The target was a bacterial type II toxin of the RelE/ParE family: MVQVHISRPAEADLEHIFAVSLERWGEDGRARYLALVKAAFHAIASDPKGPTTRDRSALLAGTRSLHLRHVPGDHRVRDPVHVIFYRAGRASVEIVRVLHERMDPGDHLPRPSSRRRARRR

The starting binder was a nanobody, numbered here sequentially rather than by an antibody scheme: QLQLVESGGGLVQAGGSLRLSCTASGSTSQMGWFRQGPGKEREFVASILPSLGLTYYADSVKGRFTISRDNAKNTLYLQMNSLKSEDTAVYYCAANSPDSDTPEYGHWGKGTRVTVSS

A model of the two together, with the target as the first chain:
């Protein structure tokens, strides 16, 4: 199990997410979403390359993601919409960003991985 | 230069409790506790991001240890309950300054020794 470090951009992302949760669902809703995020960090720290995580190296080298919908357990949050982007090192995990699932992650990651080929299907 | 000073270590019997403190000389962002037991590598114990109230614990201490921070006193705490002989270690406080954005902590205390006797 590795330690979790939250980057300054990810801290700002979470601050905004929790402010929105408080506004929409009150303190109980904010508390449930906070508990979900804590469970997600635990899951990442316990198994940084686990089956519910995705390799995002095409966006930014060494980056992986975990969608909050894949966090196990009964966290009582309906339809969580955020994705945690992180880097896994030998001794630590750095939380890089926490983005809404509808955002283009290439526009929001710390390095320009959104060259002319960022979106292809 | 940010300095971190730990206190509260000592000798305690198994099943007992101790509270460690770490006073920072300046502003901090994420803070944590680490420990190094005899013949072992330094290991993570707990961390806190005080701005969001986010805490995180190693599995070995979850439910027994509580990390907290008094922002007014610029002091980090580790409440250690139900202590076991395996908790015997030198405990280190670690922190980043608010302008740091690295996954490694940049500032470390000298440590405080905790000995848990059977």
């Amino acid at each position: 199990m590795v330690q979790v470090h939250i980057s300054r951009p990810a801290e700002a992302d979470l601050e905004h997410i929790f402010a929105v949760s408080l506004e929409r669902w009150g303190e109980d809703g904010r508390a449930r979403y906070l508990a979900l995020v804590k469970a997600a960090f635990h899951a990442i720290a316990s198994d940084p390359k686990g089956p519910t995580t995705r390799d995002r190296s095409a966006l930014l080298a060494g980056t992986r993601s975990l969608h909050l919908r894949h966090v196990p357990g009964d966290h009582r949050v309906r339809d969580p919409v955020h994705v945690i982007f992180y880097r896994a090192g030998r001794a630590s995990v750095e939380i890089v960003r926490v983005l809404h699932e509808r955002m283009d992650p290439g526009d929001h990651l710390p390095r320009p991985s959104s060259r002319r080929r960022a979106r292809r299907r | 230069q940010l300095q971190l000073v730990e206190s509260g270590g000592g000798l305690v019997q198994a099943g007992g409790s101790l509270r460690l403190s770490c006073t920072a000389s300046g502003s901090t962002s994420q803070m944590g506790w680490f420990r190094q037991g005899p013949g072992k590598e330094r290991e993570f114990v707990a961390s806190i991001l005080p701005s969001l109230g986010l805490t995180y614990y190693a599995d070995s201490v979850k439910g027994r240890f509580t990390i907290s921070r008094d922002n007014a006193k610029n002091t980090l705490y580790l409440q250690m309950n139900s202590l076991k002989s395996e908790d015997t270690a030198v405990y280190y406080c670690a922190a980043n300054s608010p302008d740091s954005d690295t996954p490694e902590y940049g500032h470390w205390g000298k440590g405080t020794r905790v000995t848990v006797s059977s």

The site combined a target strand, Gln3 to Ile6, with helical surfaces bearing Glu11, Leu14, Leu34, Lys38 and His42. Binder Gln30, in CDR1, hydrogen-bonded to the strand's backbone. The binder's CDR2 region, including Leu49, Leu52, Leu54 and Tyr56, lay against the helices, while CDR3 reached target His5, Arg8 and Glu94. All structures and binding outcomes described here were computed, and none came from an assay.

Candidate 1 combined L52Y and L54Y and was predicted to be strongly deleterious. Binder Leu52 had rested against target Glu11, Leu14 and Glu15, and Leu54 against target Leu34 and Lys38. The mutant could not be placed reliably, so crowding by the larger rings was only a possible explanation.

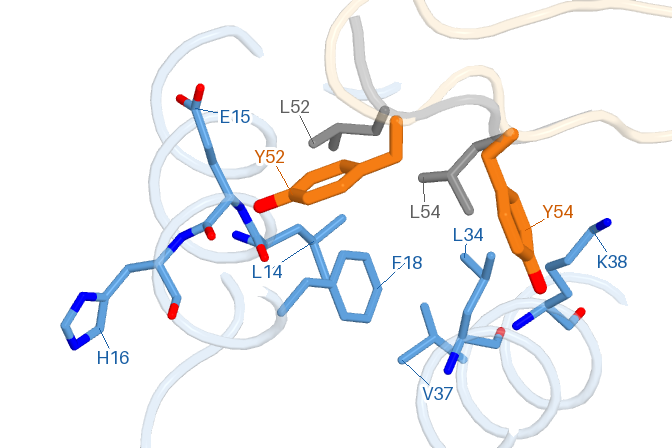
L52Y and L54Y overlaid on the baseline pose, with old side chains gray, new ones orange, and target residues including Leu14, Leu34 and Lys38 blue. Each close-up shows one of several predicted models, with close polar atoms joined by dashes; only those that persist from model to model count as bonds in the text.

Candidate 2, with D101P and P103T in CDR3, was predicted to be deleterious. Binder Asp101 had hydrogen-bonded to the backbone of target Arg8, and Pro103 had touched target Glu94. No dependable pose emerged, but proline could not supply that side-chain bond, and relocating a proline may have reshaped the loop.

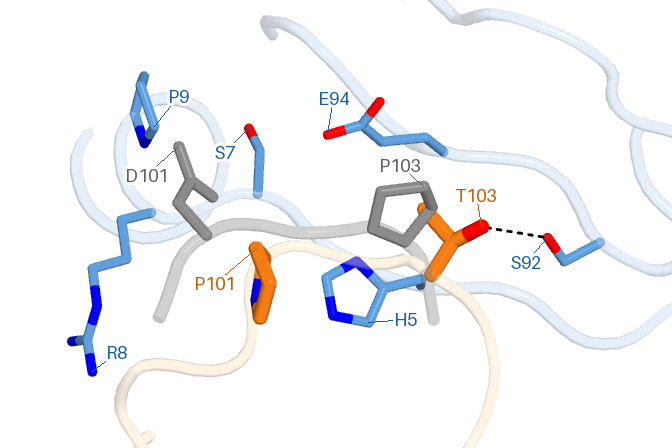
D101P and P103T near target Ser7, Arg8 and Glu94.

The prediction for candidate 3, L49Q with T102S, was deleterious. Binder Leu49 had contacted target Ile6 and Glu11, while Thr102 had bonded through its backbone to target His5. A polar glutamine might suit Ile6 poorly, although the new pose was uncertain and neither mutation was tested alone.

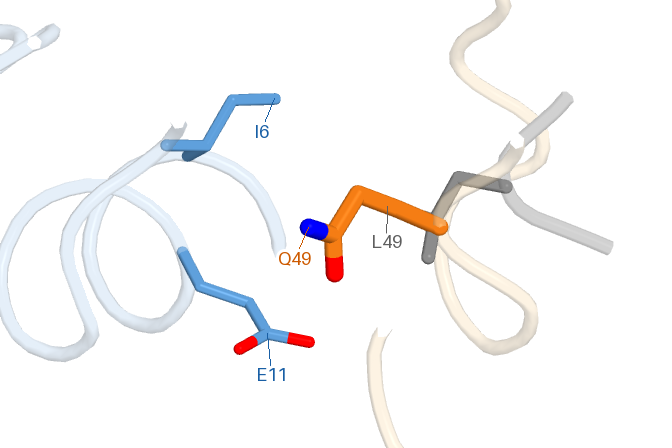
L49Q beside target Ile6 and Glu11.

Candidate 4 paired S29D with L54Y and was computed to be strongly deleterious. Binder Ser29 had only grazed target Arg8, whereas Leu54 had packed against a target helix. No reliable complex resulted, and a second large loss involving L54Y cast suspicion on that tyrosine without isolating it.

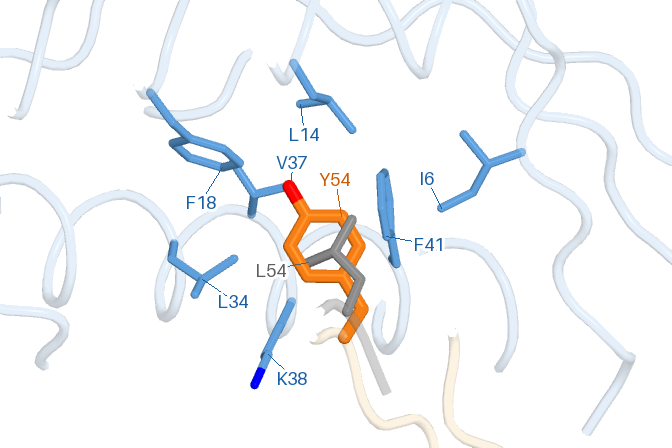
L54Y among target Leu34, Val37, Lys38 and Phe41.

In candidate 5, L52M and Y56M were predicted to be roughly neutral. Binder Met52 kept target Glu11 and Leu14 and exchanged Glu15 for Phe18. Met56 touched target Phe41 in place of Met1, Val4, His42 and Ala45. Flexible, nonpolar methionines apparently offered comparable packing, and the baseline stayed unchanged.

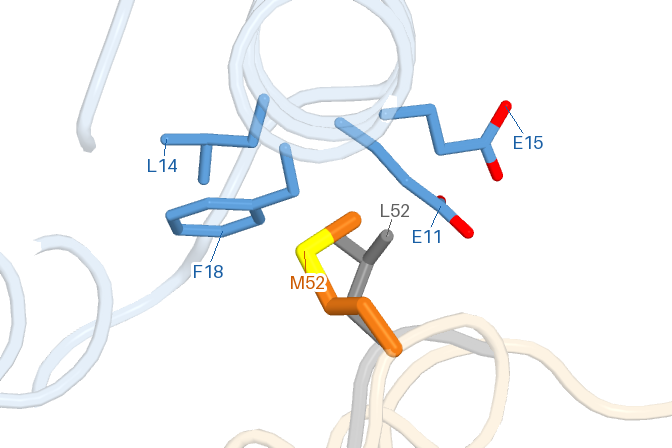
L52M with target Glu11, Leu14, Glu15 and Phe18.

Candidate 6 carried T55D and N96V, with a nearly neutral predicted effect. Binder Asp55 formed a salt bridge with target Lys38 where threonine had made a hydrogen bond, but Val96 lost the asparagine's hydrogen bond to target His5. A gain and a loss may have cancelled, and the pair was not kept.

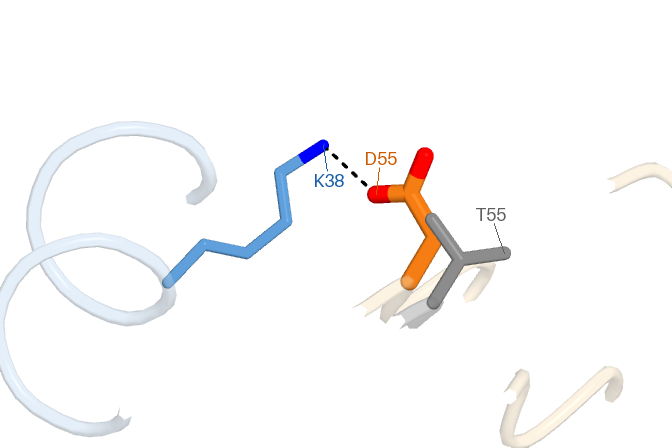
T55D beside target Lys38.

Candidate 7, T55D alone, was predicted to be beneficial and became the baseline. The hydrogen bond to target Lys38 again became a salt bridge, with no other contact changing. Placing a carboxylate opposite the positively charged lysine was therefore the likely source of the gain.

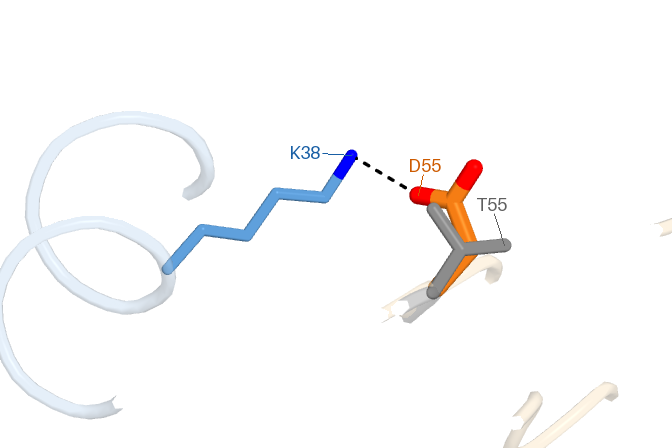
The single mutation T55D facing target Lys38.

Candidate 8 introduced Q30T and Y105F and was predicted to be deleterious. Binder Gln30 had bonded to the backbone of target Val4 and Ile6 and leaned on His5, but the shorter threonine held no lasting contact. Phe105, in CDR3, preserved the tyrosine's contact with target Gln3, making position 30 the likelier cause.

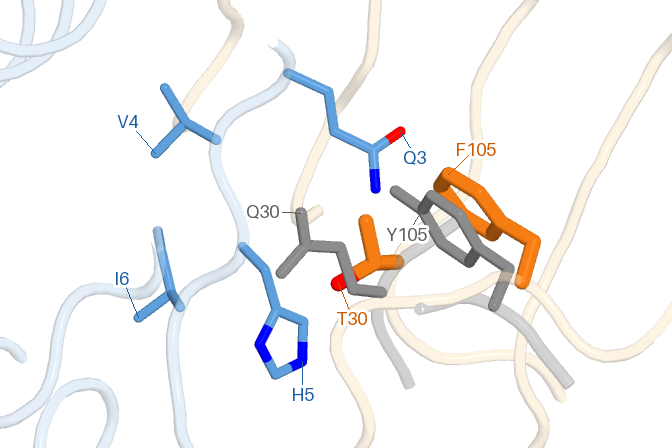
Q30T and Y105F along target Gln3 to Ile6.

For candidate 9, Q30K with D101N, the prediction was deleterious. Binder Lys30 only brushed target His5, and the bonds to the strand's backbone disappeared. Asn101 removed a negative charge near target Glu94 and bonded to target His5 instead of the Arg8 backbone. Any relief of repulsion seemed insufficient to cover the losses.

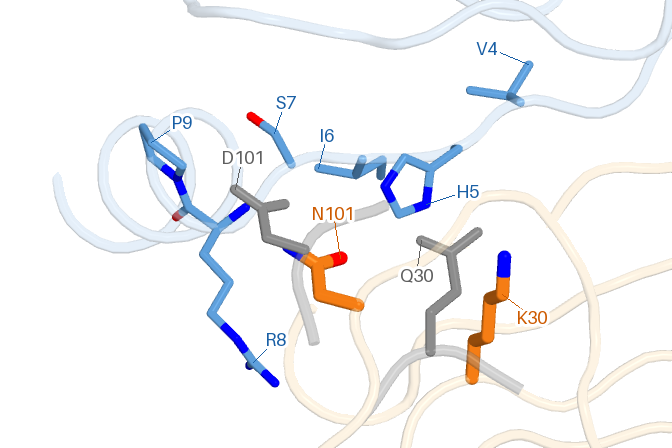
Q30K and D101N near target Val4, His5, Ile6 and Arg8.

Candidate 10, bearing L52I and D101T, was predicted to be about neutral and was not kept. Binder Ile52 maintained helix packing, exchanging target Glu11 for Phe18. Thr101 gave up target Ser7 and Arg8 but also removed the like charge near target Glu94, possibly an even trade.

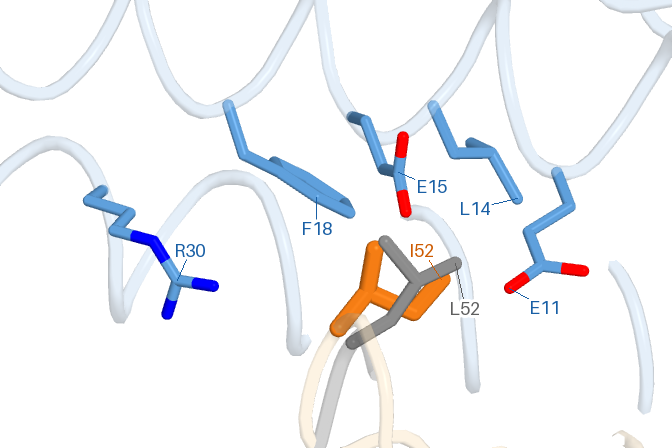
L52I among target Leu14, Glu15, Phe18 and Arg30.

Together, D55E and T102L in candidate 11 were predicted to be deleterious. Binder Glu55 retained the salt bridge to target Lys38, whereas Leu102 lost the backbone hydrogen bond to target His5, and neighbouring Asp101 stopped packing against target Arg8. This suggested a disturbed CDR3, though a cost from the longer acid remained possible.

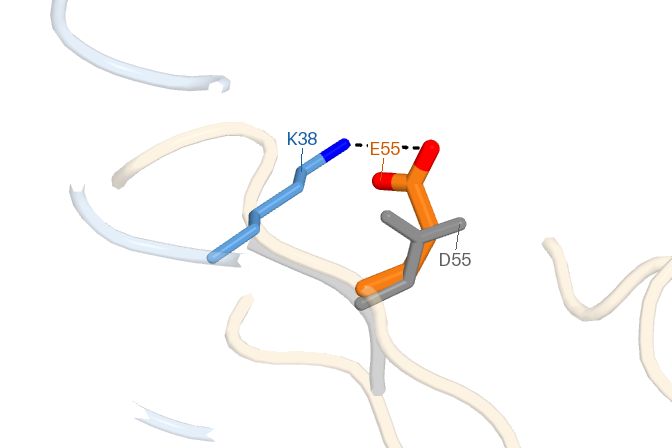
D55E beside target Lys38.

Candidate 12 joined L52Y to L54M and was predicted to be strongly deleterious. In the baseline, binder Leu52 both packed against a helix and bonded through its backbone to target Arg30, while Leu54 touched target Ile6, Leu34 and Phe41. The new pose was unreliable, but the earlier tolerance of methionine and isoleucine suggested that position 52 preferred aliphatic chains to a ring.

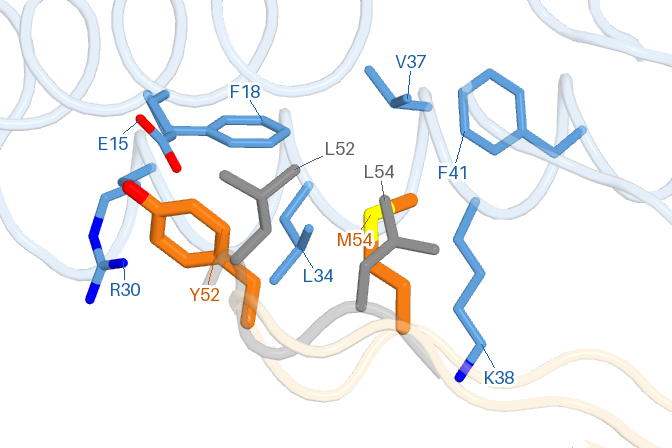
L52Y and L54M near target Phe18, Arg30, Leu34 and Phe41.

On its own, Q30L in candidate 13 was predicted to be strongly deleterious. Leucine approaches glutamine in size but lacks the amide that had bonded to the backbone of target Val4 and Ile6. No convincing complex was found, consistent with those bonds helping to anchor the binder.

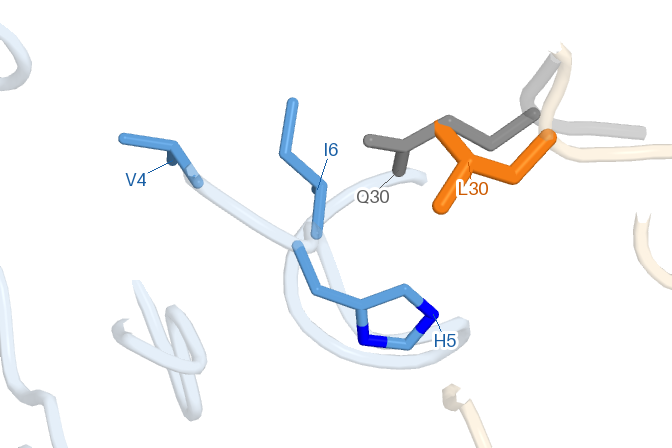
Q30L overlaid on the baseline pose beside target Val4, His5 and Ile6.

Candidate 14, S47I with S51L, had a deleterious predicted effect. Binder Ile47 made only glancing contact with target Val4 and Ile6, and Leu51 forfeited the serine's hydrogen bond to target Glu11. Binder Gln30 and Asp101 also lost bonds to the target backbone. The added hydrophobic bulk apparently did not repay these polar losses.

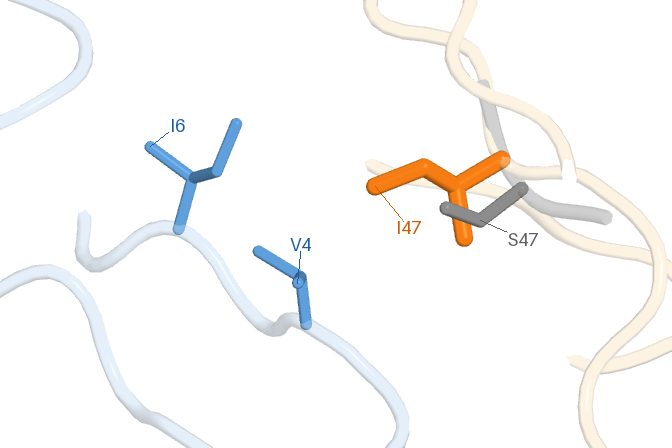
S47I near target Val4 and Ile6.

Candidate 15 combined L49W and Y105F, was predicted to be beneficial, and became the baseline. Binder Trp49 lay against target Val4 and Ile6, rather than Ile6 and Glu11, while Phe105 scarcely reached target Gln3. Binder Asp55 gained a backbone bond to target Lys38, although Gln30 lost its bond to target Ile6. The broad indole plausibly covered the nonpolar strand residues better, but its contribution was not isolated.

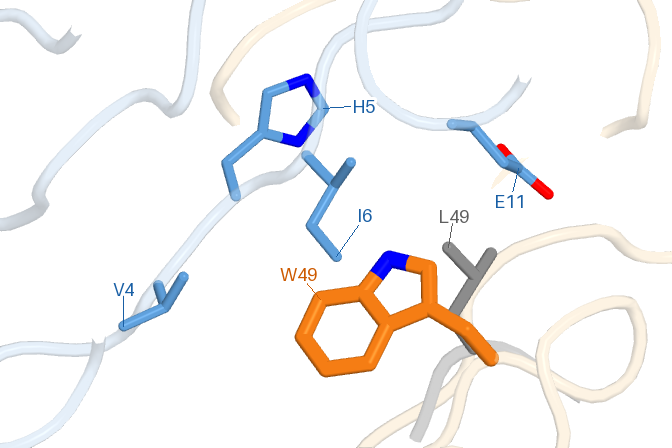
L49W with target Val4, His5, Ile6 and Glu11.

Candidate 16, N96V alone, was predicted to be deleterious. Binder Asn96 had by now only a marginal contact with target His5, and valine made no stable contact. Binder Asp101 also lost its hold on target Arg8, so the asparagine may have mattered by supporting the shape of CDR3.

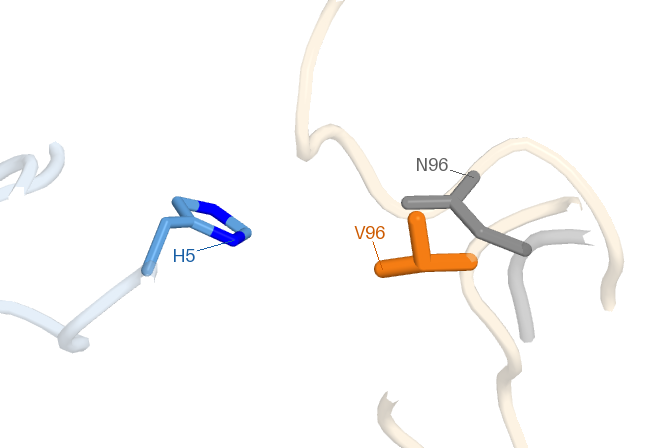
N96V near target His5.

With S51T and G53K, candidate 17 was predicted to be beneficial, and both mutations entered the baseline. Binder Thr51 kept the hydrogen bond to target Glu11, and Lys53, like the glycine, only skirted target Arg30 and Leu34. These unchanged contacts did not explain the gain.

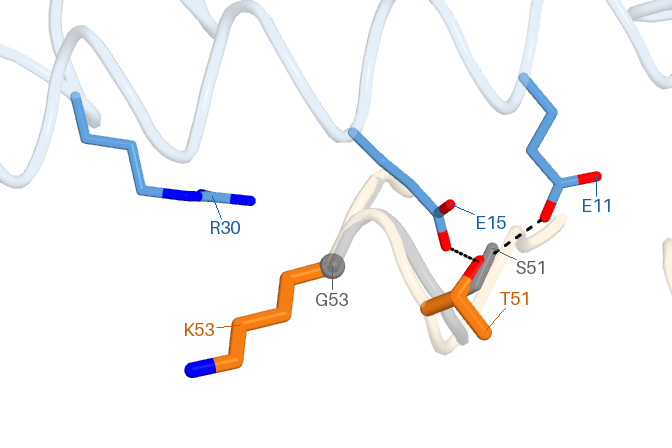
S51T and G53K near target Glu11, Glu15 and Arg30.

Candidate 18 carried L52H and K53V, a pair predicted to be strongly deleterious. Binder Leu52 had nestled among target Glu11, Leu14, Glu15 and Phe18, while Lys53 had been peripheral. A polar ring at position 52 was the more plausible cause, though no trustworthy pose was available to support this.

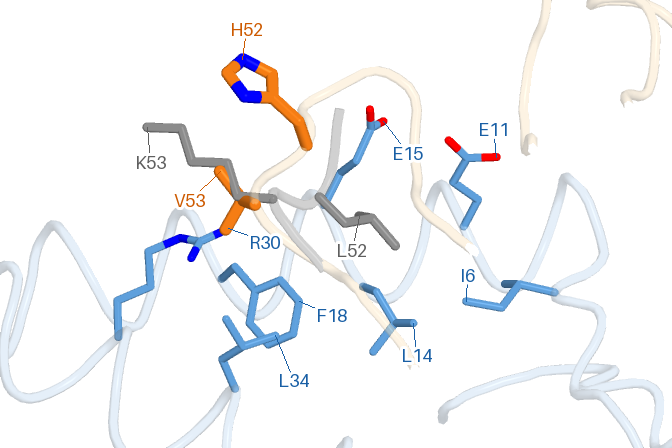
L52H and K53V overlaid on the baseline pose near target Leu14, Phe18, Arg30 and Leu34.

For candidate 19, L52R with F105N, the prediction was strongly deleterious. The mutations replaced the binder's nonpolar contacts with target Leu14 and Phe18 at one position and Gln3 at the other, and the complex could not be modelled confidently. Despite the nearby target glutamates, arginine may have been a poor substitute for leucine's packing.

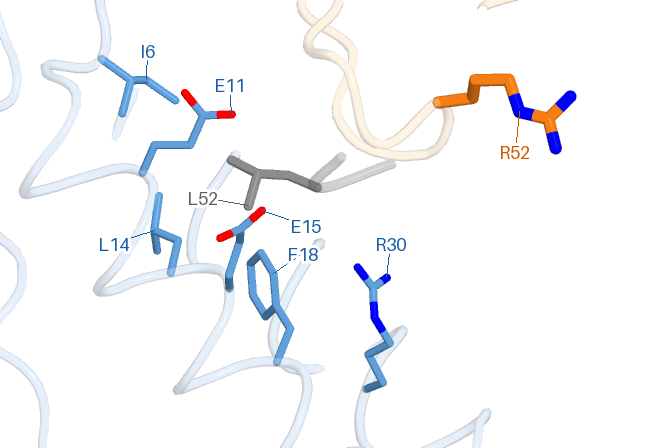
L52R overlaid on the baseline pose among target Glu11, Leu14, Glu15 and Phe18.

The best design overall was candidate 17, carrying L49W, S51T, G53K, T55D and Y105F: QLQLVESGGGLVQAGGSLRLSCTASGSTSQMGWFRQGPGKEREFVASIWPTLKLDYYADSVKGRFTISRDNAKNTLYLQMNSLKSEDTAVYYCAANSPDSDTPEFGHWGKGTRVTVSS

It was predicted to be a large improvement on the starting nanobody, and its interface was modelled with confidence.

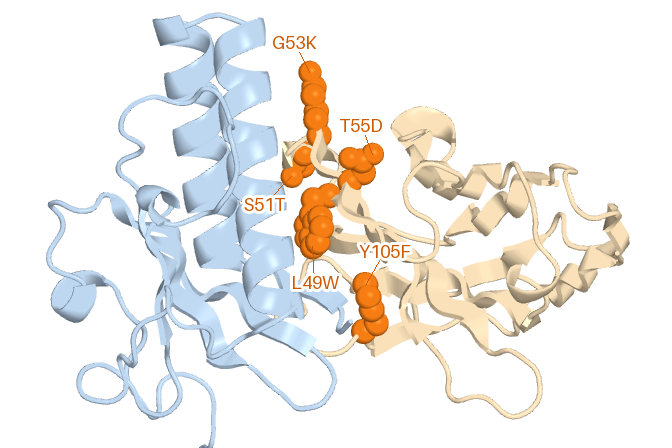
The final complex, with the target pale blue, the binder pale orange and the mutated side chains as orange spheres.

Along the target strand, the predictions favored a binder with glutamine at position 30 to bond to the backbone, and tryptophan at 49, introduced together with Phe105, to cover target Val4 and Ile6. Against the helices, they favored an aliphatic residue at binder position 52, leucine at 54, a small hydroxyl side chain at 51 for target Glu11, and aspartate at 55 for target Lys38. In CDR3, they favored retaining Asn96 and the loop's contacts with target His5 and Arg8. They argued most directly against leucine at binder position 30 and valine at 96 and, from paired mutations only, against rings or a positive charge at 52, tyrosine at 54, and leucine at 51 or 102.